Mutating a nanobody against a Sphingomonadales twin-arginine translocation pathway signal protein

The surface this nanobody covers is a patchwork of loops and helices, with a pair of arginines, an aromatic patch and several histidines. It belongs to a twin-arginine translocation pathway signal protein from Sphingomonadales. Nothing here is measured in a lab: the structures are predicted, and each effect is judged from the computed interface.

Target: MQDIIDTPVNRRGLLGAGIFGGLALAAGGTSVAAPLIPAPRLRPEVRQRALAAMSRHIGRIKHRDLIGICDFDDPSATPRFHLLDVASGKVDSLLVAHGRGSDPAHTGWLKRFSNEVGSAASSSGAFVTAEEYYGNHGRSRRIDGLDPTNSNARSRAVVIHGAWYAERQMIAQHGKLGRSEGCFAFGSSDLAQVMARLGPGRLIYADKVDRA

Starting nanobody: EVQLVESGGRLVRTGGSLRLSCAASGYTGSVLYEGWFRQAPGKEREVVAAIDVADGITWYADSVKGRFTISRDNAKNTVYLQMNSLKPEDTAVYYCARLVRRRRPGGGYGHKEYWGQGTQVTVSS

Structure prediction before any mutation:
Amino acid sequence: MQDIIDTPVNRRGLLGAGIFGGLALAAGGTSVAAPLIPAPRLRPEVRQRALAAMSRHIGRIKHRDLIGICDFDDPSATPRFHLLDVASGKVDSLLVAHGRGSDPAHTGWLKRFSNEVGSAASSSGAFVTAEEYYGNHGRSRRIDGLDPTNSNARSRAVVIHGAWYAERQMIAQHGKLGRSEGCFAFGSSDLAQVMARLGPGRLIYADKVDRA
Amino acid sequence: EVQLVESGGRLVRTGGSLRLSCAASGYTGSVLYEGWFRQAPGKEREVVAAIDVADGITWYADSVKGRFTISRDNAKNTVYLQMNSLKPEDTAVYYCARLVRRRRPGGGYGHKEYWGQGTQVTVSS
């Protein structure tokens, strides 16, 4: 059986722009004027669960100063992937796509998690970031699941990668992002930040915490 | 083995129109996305248009939005790019590509990109 190779080991310095890898040119125009609606914030309940996950998995986390926190109770059109600086409490929030198995009707809202192989769903729980590689989506980072809810992350090839369907243009055109197969997919400028700051040995925590 | 074959590239004048076709043969899994990419000499390959095969949602680069249209004929396993109001800046080799979900030998699923060989589009002043 032919295997899908997501790690071309002998990249020849080719451009690395896969079919659905990000355009390298994100004009990073800085002036995102605050909209009439306040910018999304990291909810205290999700933050508390992420910090608890750090404590539970302290032996697997090498760098504790920055946490990636994905609040899947927000829709894909909302910056819901938070980079939390633990010492200062500062948060930078980014758009991130979810898996099509979590949102089969493509509503833009994650409906469920799954750890099952073949589900194409996002998984909840704690992950630790691992090695960087170049794959079908360009520059990518492997992640390992630390909880029973996401223990198949590596075997399912759930990774951090770039995707055109996670660009802000999707929101302008469709009111939602496209969907991954369970990976954390970012637009190209956001991916650059994530890859630079969430190097190996760092916690990502993903959850959906119902609002009362 | 999946093979993608582009056709339709040629020399056209500014303001002209052209339709590219990409016929696929061989079938090895679920197609997730199809797209058209282009690469001009000395530049990086860039995405031009793409379509989510399951729900038909499309994406276009800003430089081509309103001028180009991607479409799919499921029965013919063919994706098209209709190119109107062509400009000299559209001169490039155009590639079709598809992202396919495939079963792995050890269990689980992965992705595979398939690319055509490219077809040259030249837009003269």

Numbering runs sequentially along each chain, without an antibody scheme. Each variant is built on the working design, the best binder so far.

The prediction places p.Asp52Asn with p.Arg103Ser far below the starting design. In CDR2, Asp52 forms salt bridges with target Arg100 and Arg179, while Arg103 in CDR3 has no stable partner. The variant cannot be placed reliably on the target. I suspect the lost negative charge, though the two mutations are not separated.

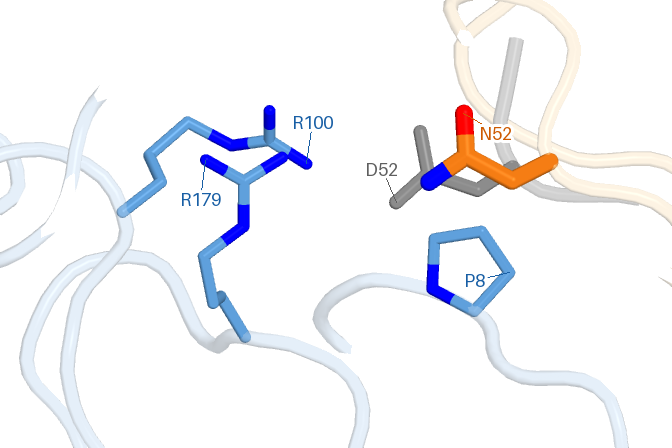
The p.Asp52Asn site, with the old side chain gray, the new one orange, and target Pro8, Arg100 and Arg179 blue. These views use one predicted model apiece and draw its polar contacts as dashes; the text counts only contacts that most of the models share.

If you make p.Glu34Tyr, p.Asp52Trp and p.Arg102Val, predicted binding drops sharply, again without a dependable pose. Binder Glu34 only grazes target Phe20, and binder Arg102 makes no lasting contact, so the likeliest cause is a bulky, neutral indole replacing the carboxylate at the arginine pair.

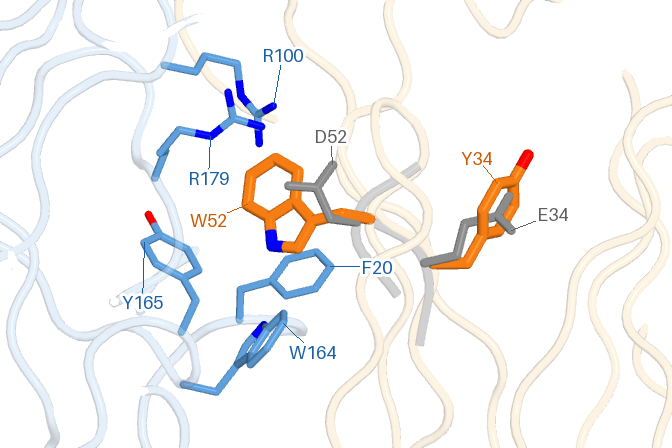
p.Asp52Trp and p.Glu34Tyr with target Phe20, Arg100, Trp164, Tyr165 and Arg179.

Should p.Ile57Asn and p.Arg98Thr be made, recognition is expected to deteriorate. Ile57 in CDR2 rests against target His174, and Arg98 in CDR3 brushes target Phe20. A polar amide may replace that hydrophobic packing poorly, but the variant's pose is too uncertain to tell.

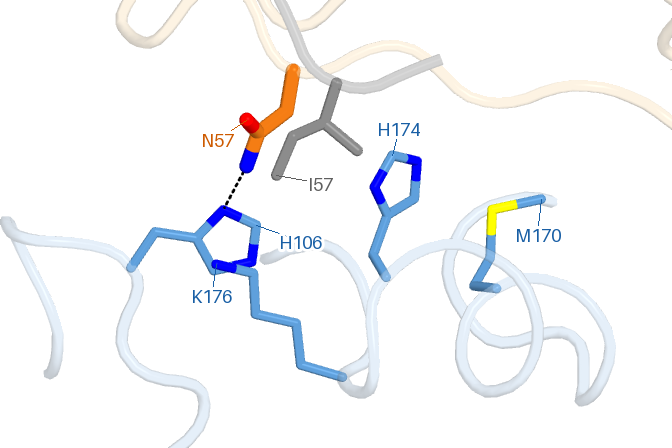
p.Ile57Asn with target His106, Met170, His174 and Lys176.

Together, p.Tyr33Phe, p.Ala97Asp and p.Arg104Gly are predicted to leave binding about as tight, and are not kept. Phe33 in CDR1 still lies against target Trp164 and Tyr165, but loses the Phe20 contact and the hydrogen bonds to Arg100 and the Arg179 backbone. Neither new CDR3 residue engages the target. The ring may matter more than its hydroxyl.

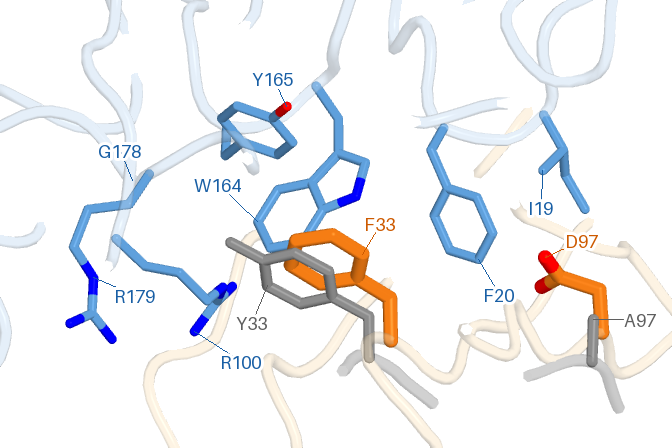
p.Tyr33Phe and p.Ala97Asp with target Phe20, Arg100, Trp164, Tyr165 and Arg179.

The computed effect of p.Arg104Ser with p.Pro105Thr is that binding gets neither stronger nor weaker, so the working design stands. Binder Arg104 only skims target Met1, Ile4 and Ser155, and Pro105 and both replacements lack a steady partner, so there seems little to lose.

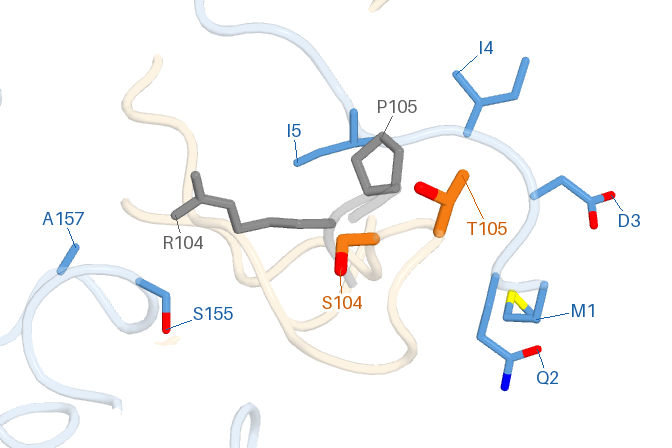
p.Arg104Ser and p.Pro105Thr with the target's N-terminal residues, Ser155 and Ala157.

In a word, the prediction for p.Arg104His with p.Glu113Phe is better, and both are carried forward. His104 packs against target Ile4. Phe113, also in CDR3, gives up the glutamate's contacts with target Gly18 and Ile19 but stays on Asn136. The binder shifts, bringing its Leu99 and His111 onto target His137, which may account for the gain.

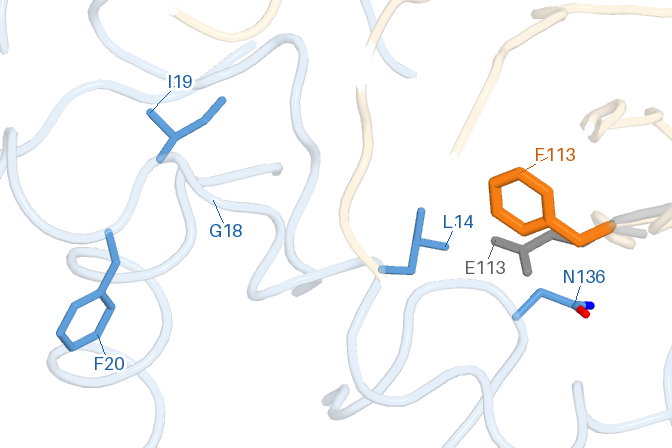
p.Glu113Phe with target Gly18, Ile19, Phe20 and Asn136.

Modelling places p.Ile57Leu with p.Leu99Glu above the working design, and both are adopted. Leu57 keeps the packing on target His174, while Glu99 in CDR3 turns a nonpolar contact with target His137 into a hydrogen bond, a natural pairing for an imidazole. As the pose adjusts, binder Phe113 also reaches that histidine. The new bond is a plausible cause, but neither mutation is tested alone.

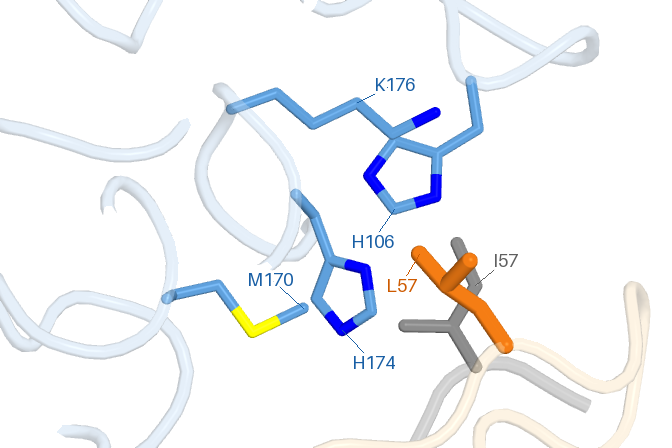
p.Ile57Leu with target His106, Met170, His174 and Lys176.

If you make p.Asp52Thr and p.Leu57Asn, predicted binding falls steeply and no reliable pose emerges. Threonine cannot form salt bridges with target Arg100 and Arg179, and asparagine offers target His174 less nonpolar surface. Both losses may contribute.

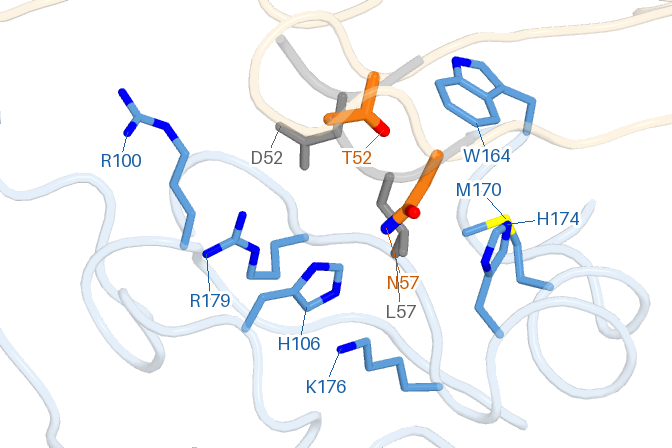
p.Leu57Asn and p.Asp52Thr with target Arg100, Trp164, His174 and Arg179.

With p.Leu57Phe and p.Glu99Asp, recognition is expected to worsen. Phe57 touches more of the target, adding His106, Met170, Lys176, Leu177 and Gly178 to His174. Asp99, one methylene shorter than glutamate, loses the hydrogen bond to target His137, and binder Leu32 slips off target Arg100. Either the acid is too short or the ring displaces the binder, or perhaps both.

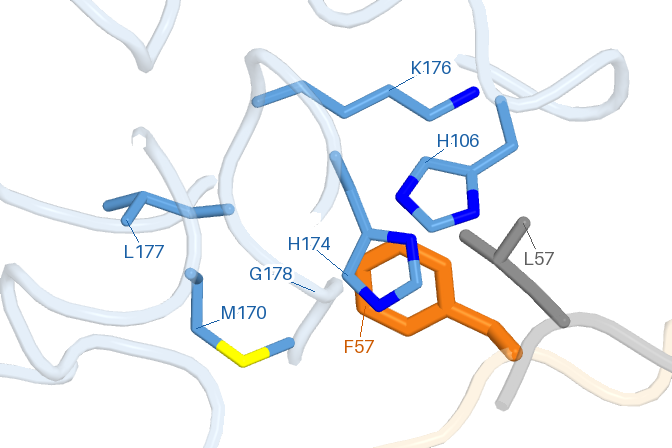
p.Leu57Phe with target His106, Met170, His174, Lys176, Leu177 and Gly178.

On its own, p.His111Pro is predicted to leave the nanobody binding more tightly, and it joins the working design. This CDR3 proline keeps the backbone hydrogen bond to target Asn136 and the packing on His137 and Glu181, while losing the hydrogen bond to His137. The pose moves, but the contacts do not explain the gain.

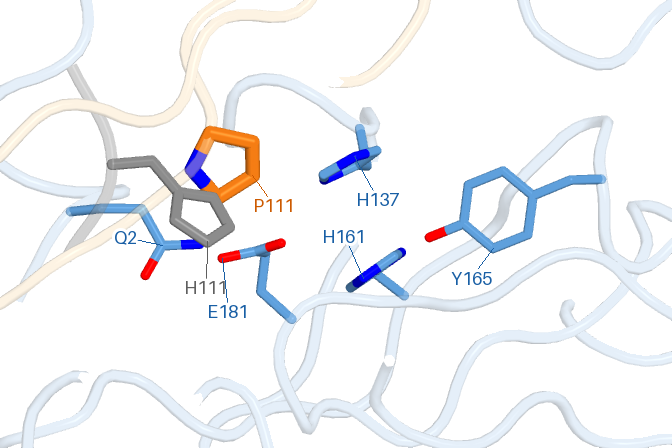
p.His111Pro with target His137, His161, Tyr165 and Glu181.

The expected effect of p.His104Asn with p.Pro111Asp is little change in binding, and neither is kept. Binder His104 by now has no stable contact, and Asn104 merely brushes target Ala157. Asp111 trades packing on target Glu181 for a hydrogen bond to His137 and retains the backbone bond to Asn136. Proline's rigidity therefore seems dispensable.

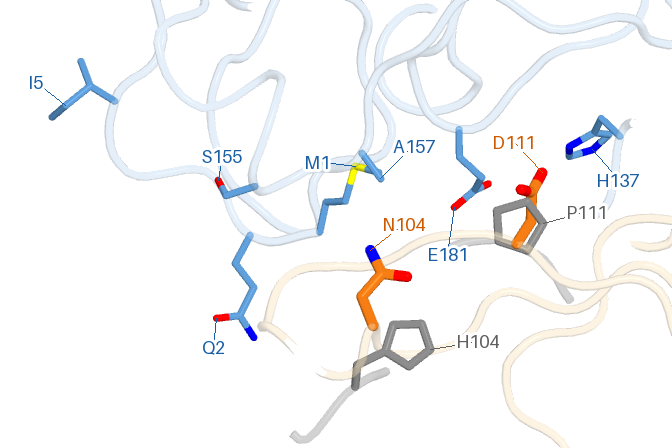
p.Pro111Asp and p.His104Asn with target His137, Ser155, Ala157 and Glu181.

If I had to sum up the prediction for p.Leu32Trp with p.His104Gln, it would be worse. Trp32 in CDR1 preserves leucine's packing on target Arg100 and Glu181 and adds a hydrogen bond to Glu181, while Gln104 only grazes target Gln2 and Asp3. However, the binder shifts, its Glu99 nearing the like-charged target Glu181 and its Trp59 leaving target Gln173. Accommodating the indole may cost more than the bond returns.

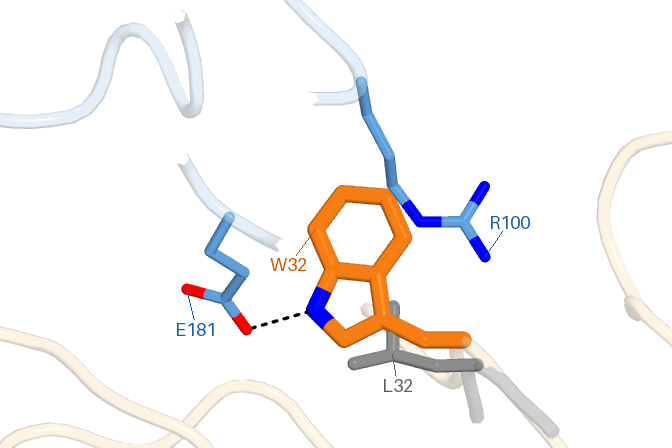
p.Leu32Trp with target Arg100 and Glu181.

The calculation puts p.Gly110Asp about level with the working design, which stays. Where glycine has no steady partner, Asp110 hydrogen-bonds to target Asn136. Binder His104 and Tyr109 also gain contacts, but Arg101 loses its bond to the target's Gly118 backbone and its packing on Glu181, so the changes may cancel.

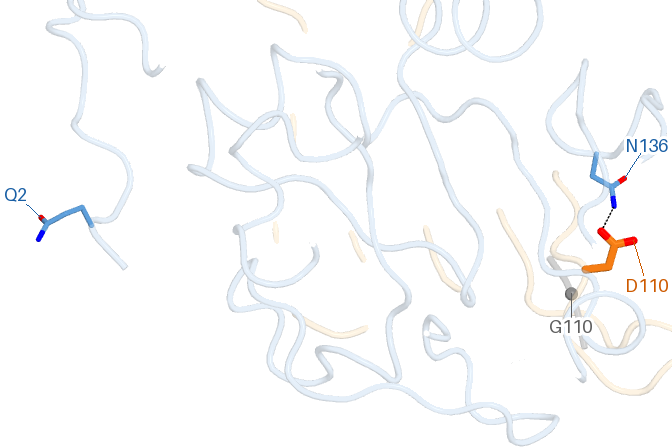
p.Gly110Asp with target Gln2 and Asn136.

If you make p.His104Arg and p.Gly110Glu, predicted binding stays put, as does the working design. Arg104 gains hydrogen bonds to the target backbone at Arg154 and Ser155 and lies against Ala157, which Glu110 hardly reaches. Repulsion from nearby target Arg142 may offset the arginine's new contacts.

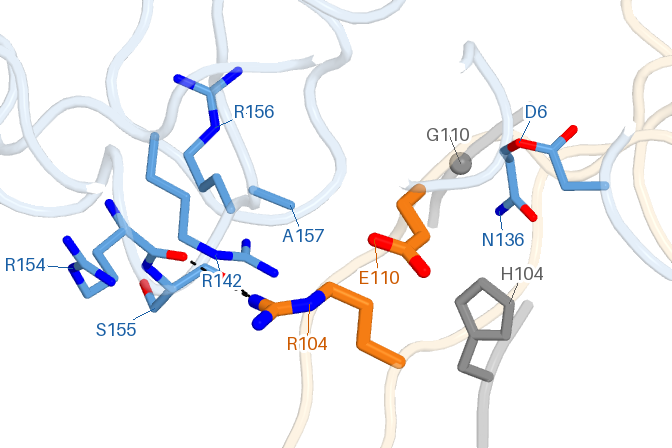
p.His104Arg and p.Gly110Glu with target Arg142, Arg154, Ser155 and Ala157.

Should p.Tyr33Arg, p.Asp52Pro and p.Asp55Glu be made, recognition is predicted to deteriorate badly, leaving no trustworthy pose. The ring on target Trp164 and Tyr165 becomes a cation, the acid bridging target Arg100 and Arg179 disappears, and the acid holding target His106 and Arg179 lengthens. Any of these could hurt.

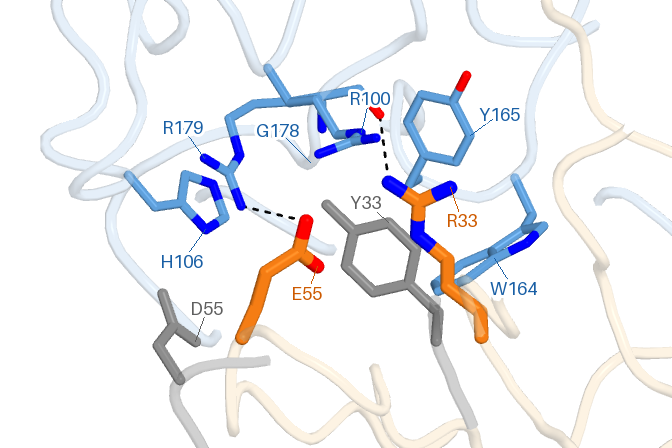
p.Tyr33Arg and p.Asp55Glu with target Arg100, His106, Trp164, Tyr165 and Arg179.

The modelled effect of p.Ala54Asp, p.Gly108Thr and p.Tyr109Lys is stronger binding, and all three are kept. Ala54 in CDR2 scarcely reaches the target's arginine pair, whereas Asp54 forms a salt bridge with Arg100. In CDR3, Thr108 turns a glancing contact with target Ser155 into a hydrogen bond between backbones, while Lys109 gives up tyrosine's packing on target Val117 and Gly118. The new bonds plausibly outweigh that loss and the approach of binder Arg101 to target Arg100, though the credit cannot be divided.

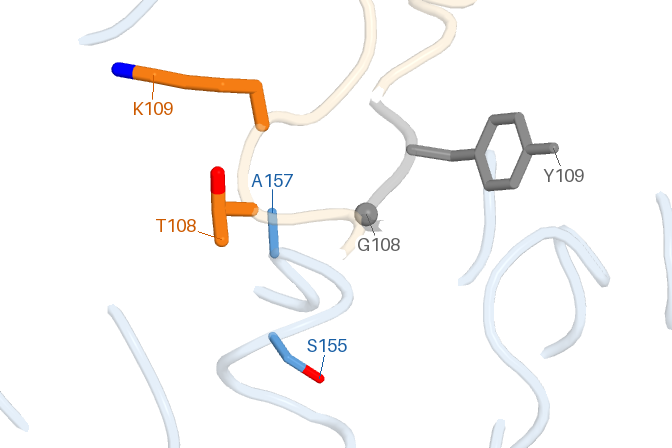
p.Gly108Thr and p.Tyr109Lys with target Ser155 and Ala157.

This last variant is the best overall, with a confidently modelled interface and far better predicted binding than the start. It carries p.Ala54Asp, p.Ile57Leu, p.Leu99Glu, p.Arg104His, p.Gly108Thr, p.Tyr109Lys, p.His111Pro and p.Glu113Phe.

Final nanobody: EVQLVESGGRLVRTGGSLRLSCAASGYTGSVLYEGWFRQAPGKEREVVAAIDVDDGLTWYADSVKGRFTISRDNAKNTVYLQMNSLKPEDTAVYYCAREVRRRHPGGTKGPKFYWGQGTQVTVSS

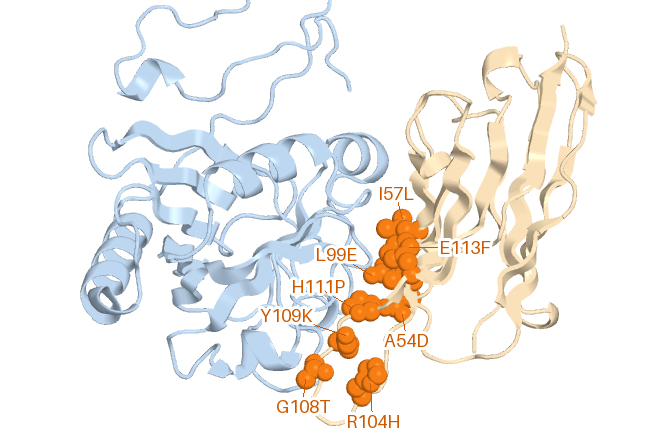
The final complex, with the target pale blue, the binder pale orange and the mutated side chains as orange spheres.

The predictions favor an acidic CDR2 facing target Arg100 and Arg179, with aspartates at binder positions 52, 54 and 55. Around it, they favor aromatic rings at 33 and 59 against target Trp164, although 59 is never varied, and medium aliphatic side chains at 32 and 57. In CDR3, the preferred arrangement sets Glu99 and Phe113 against target His137, with backbone hydrogen bonds from Thr108 to target Ser155 and from Pro111 to target Asn136. Binder position 104 appears tolerant.

Above all, the predictions argue against replacing binder Asp52, since every variant lacking it fares far worse, albeit always alongside other mutations. More tentatively, they discourage asparagine at 57, a shorter acid at 99, and large rings at 32 or 57, even when those rings add contacts.